Substitutions in a nanobody designed against CopZ

The starting design is a 125-residue nanobody modelled against the copper chaperone CopZ from Paenibacillaceae. All structures and binding effects described here are predicted by computation, and none is measured.

Target: MEVTNMKANLIVEGMHCGGCAKKVETSVENVGASCEVDLASKSVAVEFDDNKVSLDEIKEAINKTGYKVN

Starting nanobody: QVQLVESGGGSVQAGGSLRLSCAASGNIRSLKAMGWFRQGPGKEREGVASITRLFGRTYYTDSVKGRFTISQDNAKNTIYLQMNSLKPEDTAMYFCAGRTESSDYYDDPKDYDYWGRGTQVTVSS

Predicted starting complex, target first:
């Protein structure tokens, strides 16, 4: 089994607290990606299998939470 | 569903060095961070150092800054604690721990979901 995971760092506006970060984390995890949020830098690191989910799908999931991906 | 196995503990003279390892297996992609805690005789378990999986951000308790370094090798799913300039007060059981939730603080043992069995570090004067 080959495992080739993609990684990306996204800037997400509007996250001001841990609850905001949790909403974003949950949205990314629901589409099958791993993530880590850093509130201070407004950064969301994502790791995903690009055969199962695209970066665009991850961005769309985050945008649906109401927090805007740049 | 995550197993953590520590190694590298032992006895050294003050001023010496040790390197602890903690290998993670199982559902390791659920982990947001891993870290080291320690518990000395008659003391509560305290955070020593932690590292986040994706960004690799590190956190240290004040008493070890400049002496201890946490690192990770994501290809081996392993974290390390390089302990230099060891002091008798560093004597403790050292535990590897893993957590599945992000936080602003990484030093509270109640926030960690998985724990190793511990490895003893003894520093003699």
């Amino acid at each position: 089994m080959e495992v080739t995971n993609m990684k990306a760092n996204l800037i997400v506006e509007g996250m001001h607290c841990g609850g905001c970060a949790k909403k974003v984390e949950t949205s990314v995890e629901n589409v099958g990606a791993s993530c880590e949020v850093d509130l201070a830098s407004k950064s969301v690191a994502v790791e995903f299998d690009d055969n199962k989910v695209s970066l665009d799908e991850i961005k769309e999931a985050i945008n649906k939470t109401g927090y805007k991906v740049n | 569903q995550v197993q953590l196995v520590e190694s590298g503990g032992g006895s050294v003279q003050a001023g010496g060095s040790l390197r602890l390892s903690c290998a993670a297996s199982g559902n390791i992609r659920s982990l947001k961070a891993m870290g080291w805690f320690r518990q000395g005789p008659g003391k509560e378990r305290e955070g020593v150092a932690s590292i986040t999986r994706l960004f690799g951000r590190t956190y240290y308790t004040d008493s070890v800054k400049g002496r201890f370094t946490i690192s990770q090798d994501n290809a081996k799913n392993t974290i390390y604690l390089q302990m230099n300039s060891l002091k008798p007060e560093d004597t403790a059981m050292y535990f590897c721990a893993g957590r599945t939730e992000s936080s602003d603080y990484y030093d509270d043992p109640k926030d960690y979901d998985y724990w190793g069995r511990g490895t003893q570090v003894t520093v003699s004067s």

Numbering is sequential along each chain and follows no antibody scheme. The nanobody lays CDR2 along a target strand, where Thr52 hydrogen-bonds to the target's Glu36, and Leu54 and Phe55 add backbone hydrogen bonds and packing. Binder Arg53 and Arg57 form salt bridges with target Glu47 and Asp38. From CDR1, Lys32 reaches the target's Glu29, while Glu101 and Ser102 of CDR3 meet Lys22 and Glu25 on a target helix. Each variant is compared with its parent, the best design up to that point. Substituted positions always belong to the binder, and the residues they contact belong to the target.

1. K32E + F55Q. Lys32 pairs with Glu29 and hydrogen-bonds to the Cys35 backbone, while Phe55 covers Glu36, Val37, Asp38, Ser43 and Ala45. The predicted effect is negative, and the variant has no reliable pose. An acid near Glu29 could be repelled, and glutamine offers less packing surface than a ring, but the two effects cannot be separated.

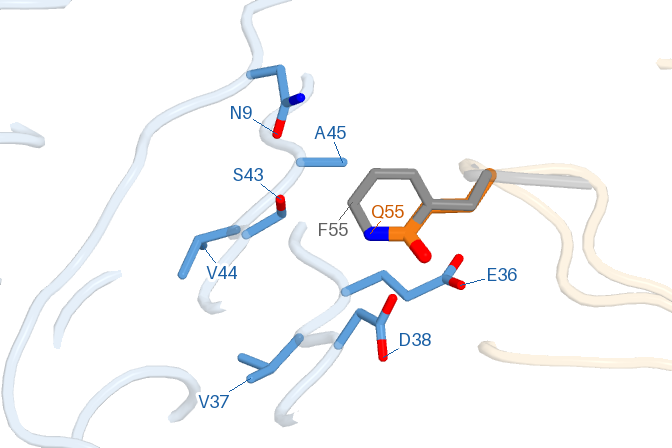
F55Q overlaid on the parent's pose near target Glu36, Asp38 and Ala45, with the old side chain gray, the new one orange and target residues blue. Each close-up shows one of several predicted models, with close polar atoms joined by dashes; the text follows the consensus of the predictions, so the two can differ.

2. K32P + L54G. This variant replaces the same lysine, Glu29's partner, along with the leucine that lies against Cys35, Glu36, Ala45 and Glu47. The pair gives a predicted loss. Its placement is uncertain, though proline cannot form the salt bridge and glycine has no side chain to pack, so either could be responsible.

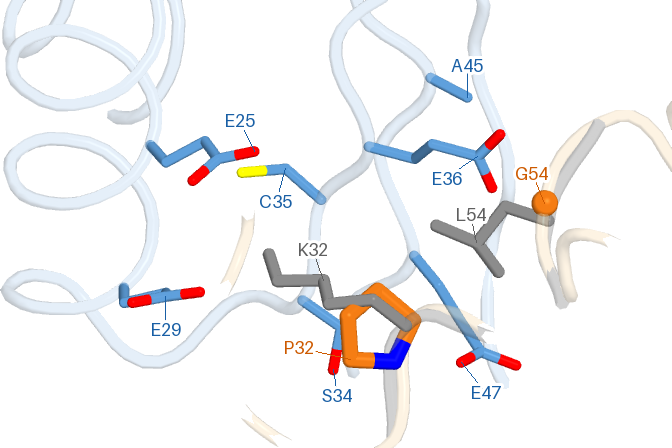
K32P and L54G overlaid on the parent's pose, with target Glu29, Cys35, Glu36 and Glu47.

3. T100N. Thr100, in CDR3, has no persistent contact with the target. Asparagine here brings a predicted loss and leaves the binding mode unresolved. The contacts offer no explanation, although the branched threonine may help shape the loop.

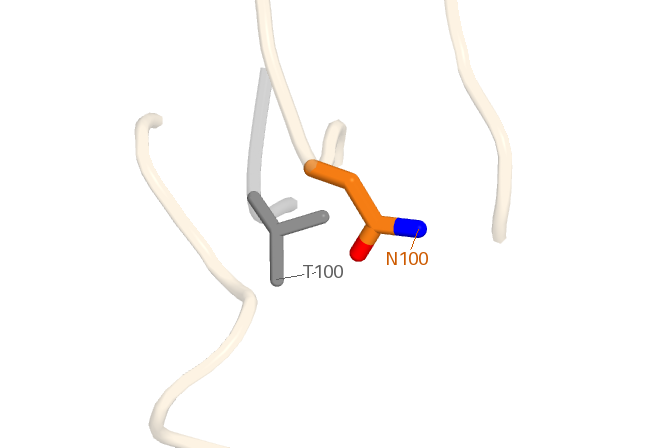
T100N, with no target residue near enough to be drawn.

4. S102V. The Ser102 hydroxyl group is well placed for its hydrogen bond to Glu25 on the helix. With valine the predicted effect is negative, and no dependable pose emerges. Valine probably gives up that bond without supplying enough packing in return.

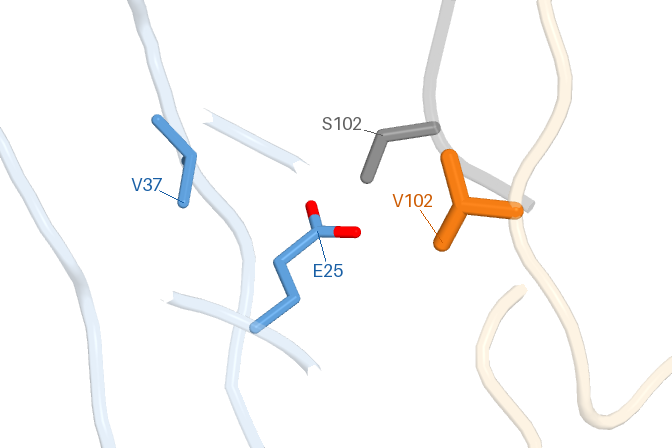
S102V beside target Glu25 and Val37.

5. R29I. Arg29, in CDR1, only grazes Val3, Asn5 and Ser34. The result is a predicted loss, with no clear placement on the target. Such light contacts hardly account for it; the positive charge may be useful near this acidic face.

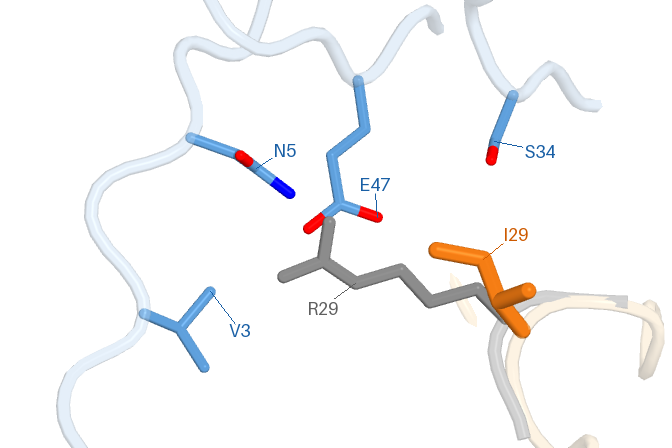
R29I near target Val3, Asn5, Ser34 and Glu47.

6. R29S + S102F. The lightly engaged Arg29 is replaced together with Ser102, the partner of Glu25. The predicted effect is negative and the docking ambiguous. The variant gives up both a charge and a hydroxyl, so it cannot show how phenylalanine alone would fare at 102.

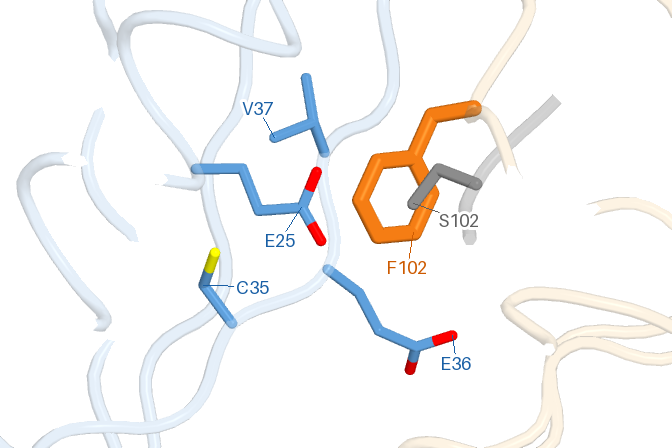
S102F with target Glu25, Cys35, Glu36 and Val37.

7. S102Y + D104F. Ser102 has its one hydrogen bond to Glu25, and Asp104 makes no lasting contact. The two aromatics yield a predicted gain, and this variant becomes the parent. Tyr102 keeps the bond to Glu25, adds another to the Val37 backbone and packs against Ala21, Glu25 and Val37. Phe104 settles on His16, Leu39 and Ala40. The pose shifts, so that Lys32 leaves Glu29 and Cys35 for Glu25, and binder Arg53 gains a backbone hydrogen bond to Glu36. Covering more nonpolar surface probably helps, though the credit belongs to the pair.

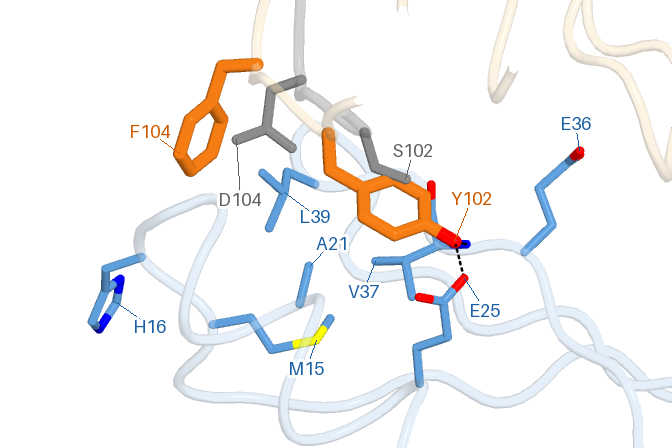
S102Y and D104F, with the two binders overlaid, among target His16, Ala21, Glu25, Val37 and Leu39.

8. Y102P. Tyr102 bridges helix and strand, with packing and hydrogen bonds at both Glu25 and Val37. Proline produces a large predicted loss, and the complex is no longer well defined. It can donate no hydrogen bond, and in this parent nothing appears to compensate.

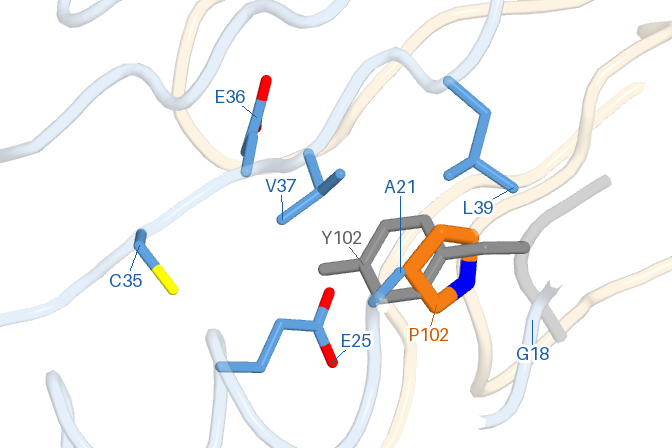
Y102P among target Ala21, Glu25, Val37 and Leu39.

9. K32H. In the present pose, Lys32 forms a salt bridge with Glu25. The predicted effect of histidine is negative. His32 rests against Glu36 instead, and binder Thr52 regains packing there, but two hydrogen bonds disappear: binder Arg53 to Glu36, and binder Tyr106 to Asp38. The added packing seems too little to repay the lost polar contacts.

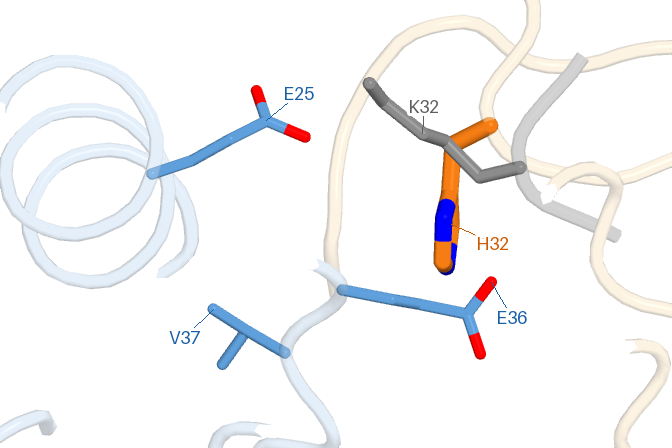
K32H with target Glu25, Glu36 and Val37.

10. F55V. Phe55 now lies against Lys7, Glu36, Ala45 and Val46, and its backbone hydrogen-bonds to Glu36. Valine gives a predicted gain and is carried forward. It touches only Glu36 and keeps the backbone bond, while binder Thr52 and Leu54 pick up packing on Glu36 and Glu47, respectively. The smaller side chain may let its CDR2 neighbours sit closer to the sheet.

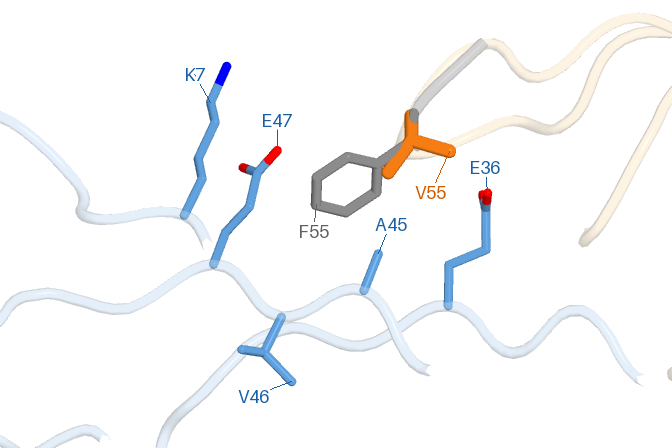
F55V near target Lys7, Glu36, Ala45 and Val46.

11. Y102P. In the Val55 parent, Tyr102 retains both hydrogen bonds and packs against Ala21, Glu25, Val37 and Leu39. The substitution causes a large predicted loss. Pro102 reaches only Ala21 and Glu25, binder Lys32 picks up Glu29 again, and the bonds from binder Arg53 to Glu36 and Tyr106 to Asp38 break. As seated here, the small ring seems unable to span helix and strand.

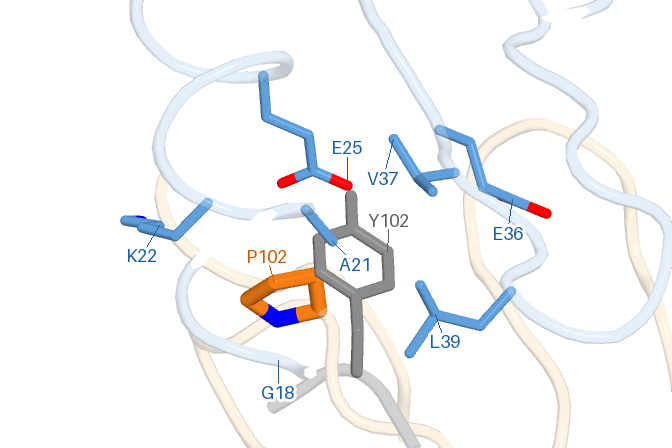
Y102P with target Ala21, Lys22, Glu25, Val37 and Leu39.

12. K32H. Lys32 still pairs with Glu25, but in this parent it also sits close to the like-charged Lys22. The predicted effect is neutral, so the parent stays. His32 packs against Glu36, and the same bonds from binder Arg53 and Tyr106 are lost. This time, however, binder Thr100 gains a backbone hydrogen bond to Lys22, and Tyr102 packs against that lysine too. Relief of repulsion and these new contacts plausibly balance the cost.

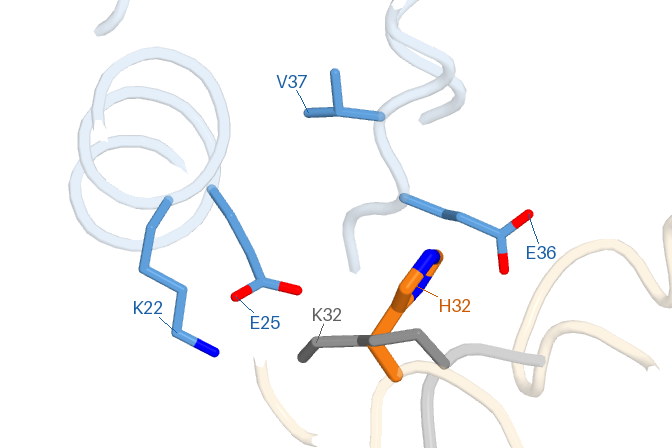
K32H with target Lys22, Glu25, Glu36 and Val37.

13. T100N + Y102P. Thr100 has no regular partner in the parent, whereas Tyr102 holds Ala21, Glu25, Val37 and Leu39. The predicted effect is strongly negative, with no trustworthy pose. Proline alone was already very costly in this parent, and asparagine does not rescue it.

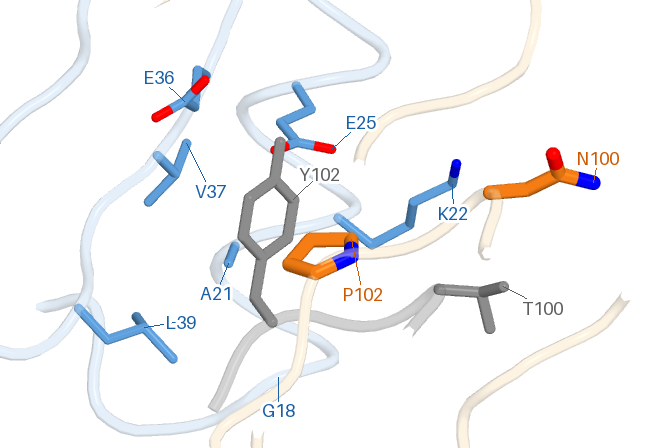
T100N and Y102P near target Gly18, Ala21, Lys22, Glu25 and Val37.

14. F104N. Phe104 covers His16, Leu39 and Ala40. A large predicted loss follows. Asn104 makes a hydrogen bond to the His16 backbone but gives up the packing, which suggests that this patch wants nonpolar bulk. With only this position changed, the variant shows that the phenylalanine matters in its own right.

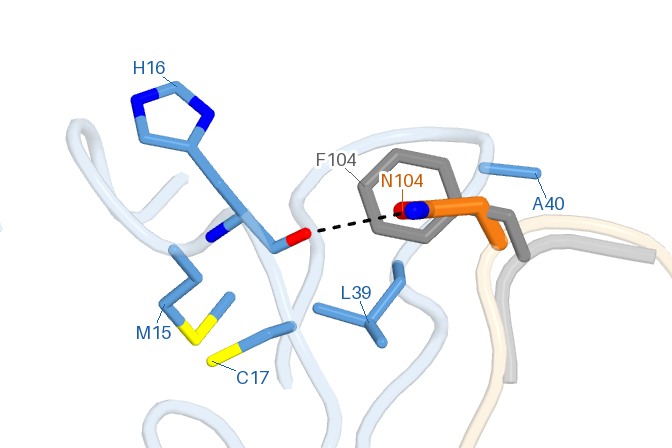
F104N with target His16, Leu39 and Ala40.

15. Y102H + F104Y. Both CDR3 rings change, the one spanning Glu25 and Val37 and the one over His16, Leu39 and Ala40. Although both positions stay aromatic, the predicted effect is strongly negative and the pose is in doubt. Histidine may be too short to reproduce the tyrosine's bonds, or the new hydroxyl at 104 may suit its patch poorly.

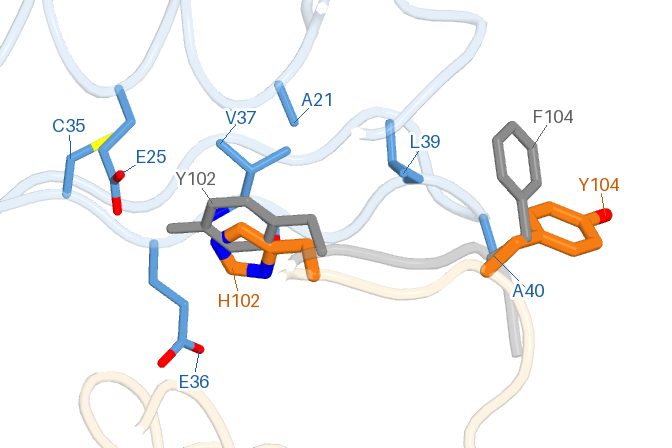
Y102H and F104Y overlaid on the parent's pose, with target Ala21, Glu25, Val37, Leu39 and Ala40.

16. T52V + Y59W. In CDR2, Thr52 packs against and hydrogen-bonds to Glu36, and Tyr59 hydrogen-bonds to Asp38. Together the substitutions give a large predicted loss and no convincing complex. Each removes a hydroxyl facing a target carboxylate, a likely cost, and tryptophan also adds bulk. Their separate shares are unknown.

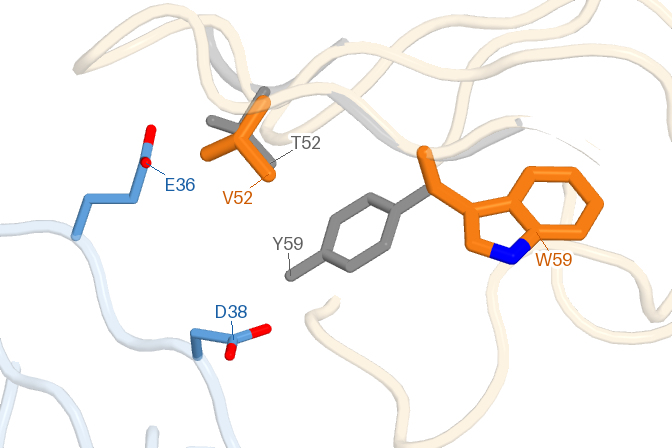
T52V and Y59W overlaid on the parent's pose, beside target Glu36 and Asp38.

17. S103R. Ser103 sits between the two CDR3 aromatics and just brushes Leu39. Arginine comes out as a predicted loss. It has the same marginal contact and finds no acidic partner, so the contacts leave the result unexplained.

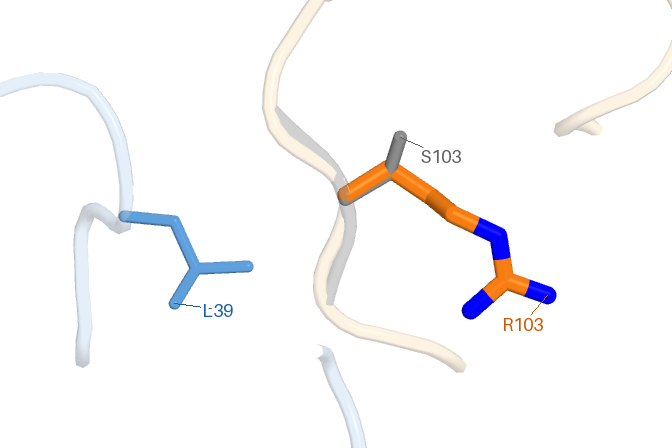
S103R beside target Leu39.

18. V55Y. Val55 meets only Glu36, through packing and a backbone hydrogen bond. With tyrosine there is a large predicted loss, and the binder cannot be placed with confidence. Bulk may push CDR2 off the sheet, but since phenylalanine was accommodated here earlier, the extra hydroxyl probably adds a problem of its own.

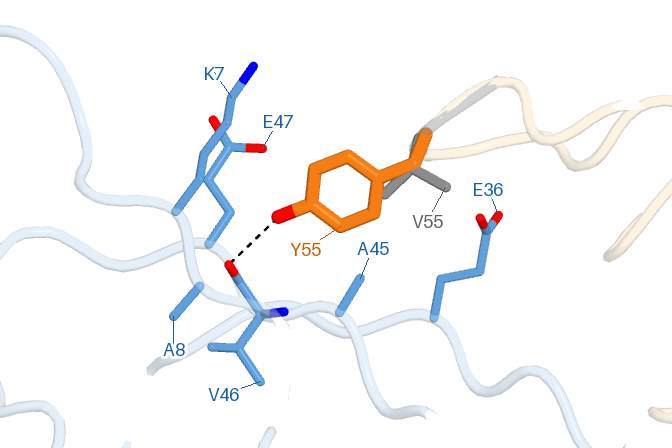
V55Y near target Lys7, Glu36, Ala45 and Glu47.

19. K32H + Y102P. Lys32 lies between an attractive Glu25 and a repulsive Lys22, while Tyr102 bonds to Glu25 and Val37 and also packs against Ala21 and Leu39. The predicted effect is positive, and the variant replaces the parent, even though histidine alone was neutral and proline alone a large loss. His32 now hydrogen-bonds to Glu25 and packs against Glu36, and Pro102 nestles among Ala21, Lys22, Glu25, Val37 and Leu39. Binder Thr100 makes a backbone bond to Lys22, and Glu101 packs against Gly18 and Lys22. In exchange, binder Tyr59 and Tyr106 release Asp38, and Phe104 leaves His16. Removing the lysine probably lets CDR3 approach the helix, where a compact proline can fit while histidine takes over the bond to Glu25.

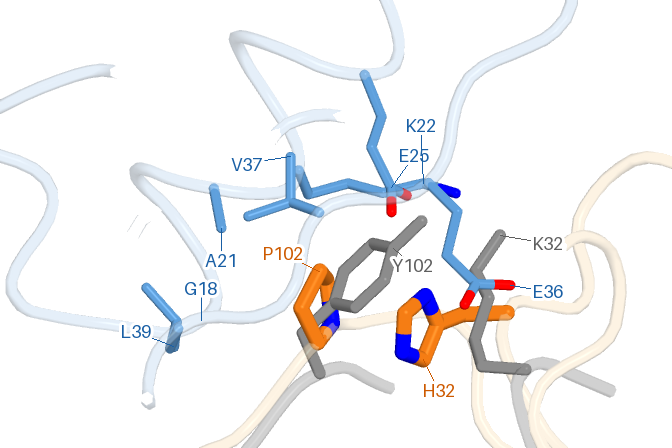
K32H and Y102P among target Ala21, Lys22, Glu25, Glu36, Val37 and Leu39.

That variant is the best design overall. It carries K32H + F55V + S102P + D104F relative to the start, and shows a large predicted gain over it, with a confidently modelled interface.

Final nanobody: QVQLVESGGGSVQAGGSLRLSCAASGNIRSLHAMGWFRQGPGKEREGVASITRLVGRTYYTDSVKGRFTISQDNAKNTIYLQMNSLKPEDTAMYFCAGRTEPSFYYDDPKDYDYWGRGTQVTVSS

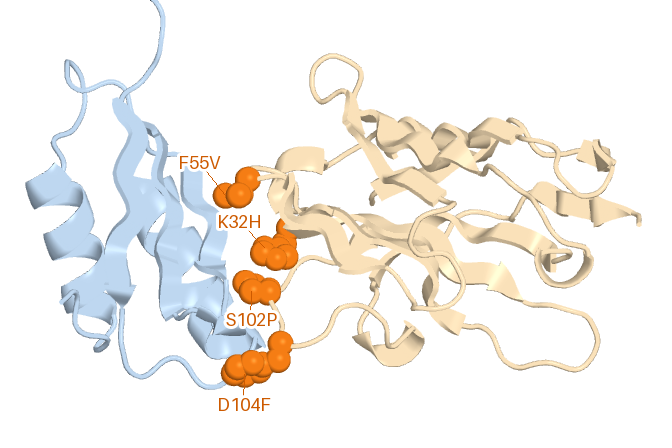
The final complex, with the target pale blue, the binder pale orange and the side chains that differ from the start as orange spheres.

On this target, the predictions favor a binder that grips both the strand around Glu36 and the neighbouring helix. On the strand side, binder residues 53 to 55 make backbone hydrogen bonds to Glu36, supported by the Thr52 hydroxyl and Leu54 packing, while Arg57 meets target Asp38 and Ser43. Position 55 does best with a small, branched valine, which is preferred to phenylalanine and strongly preferred to tyrosine.

On the helix side, the predictions favor nonpolar cover for the target's Ala21, Val37, Leu39 and Ala40, with phenylalanine at binder position 104 and a hydrogen-bond partner for target Glu25. Positions 32 and 102 need to be chosen together. Tyrosine at 102 serves with either lysine or histidine at 32, but the best predicted pairing is His32 with Pro102, which also keeps a lysine away from the target's Lys22. The things to avoid are Pro102 alongside Lys32, a small polar residue at 104, and removing the hydroxyls at 52 and 59 together. Lightly engaged positions are not necessarily free to change either, since single substitutions at binder Arg29, Thr100 and Ser103 each give a predicted loss.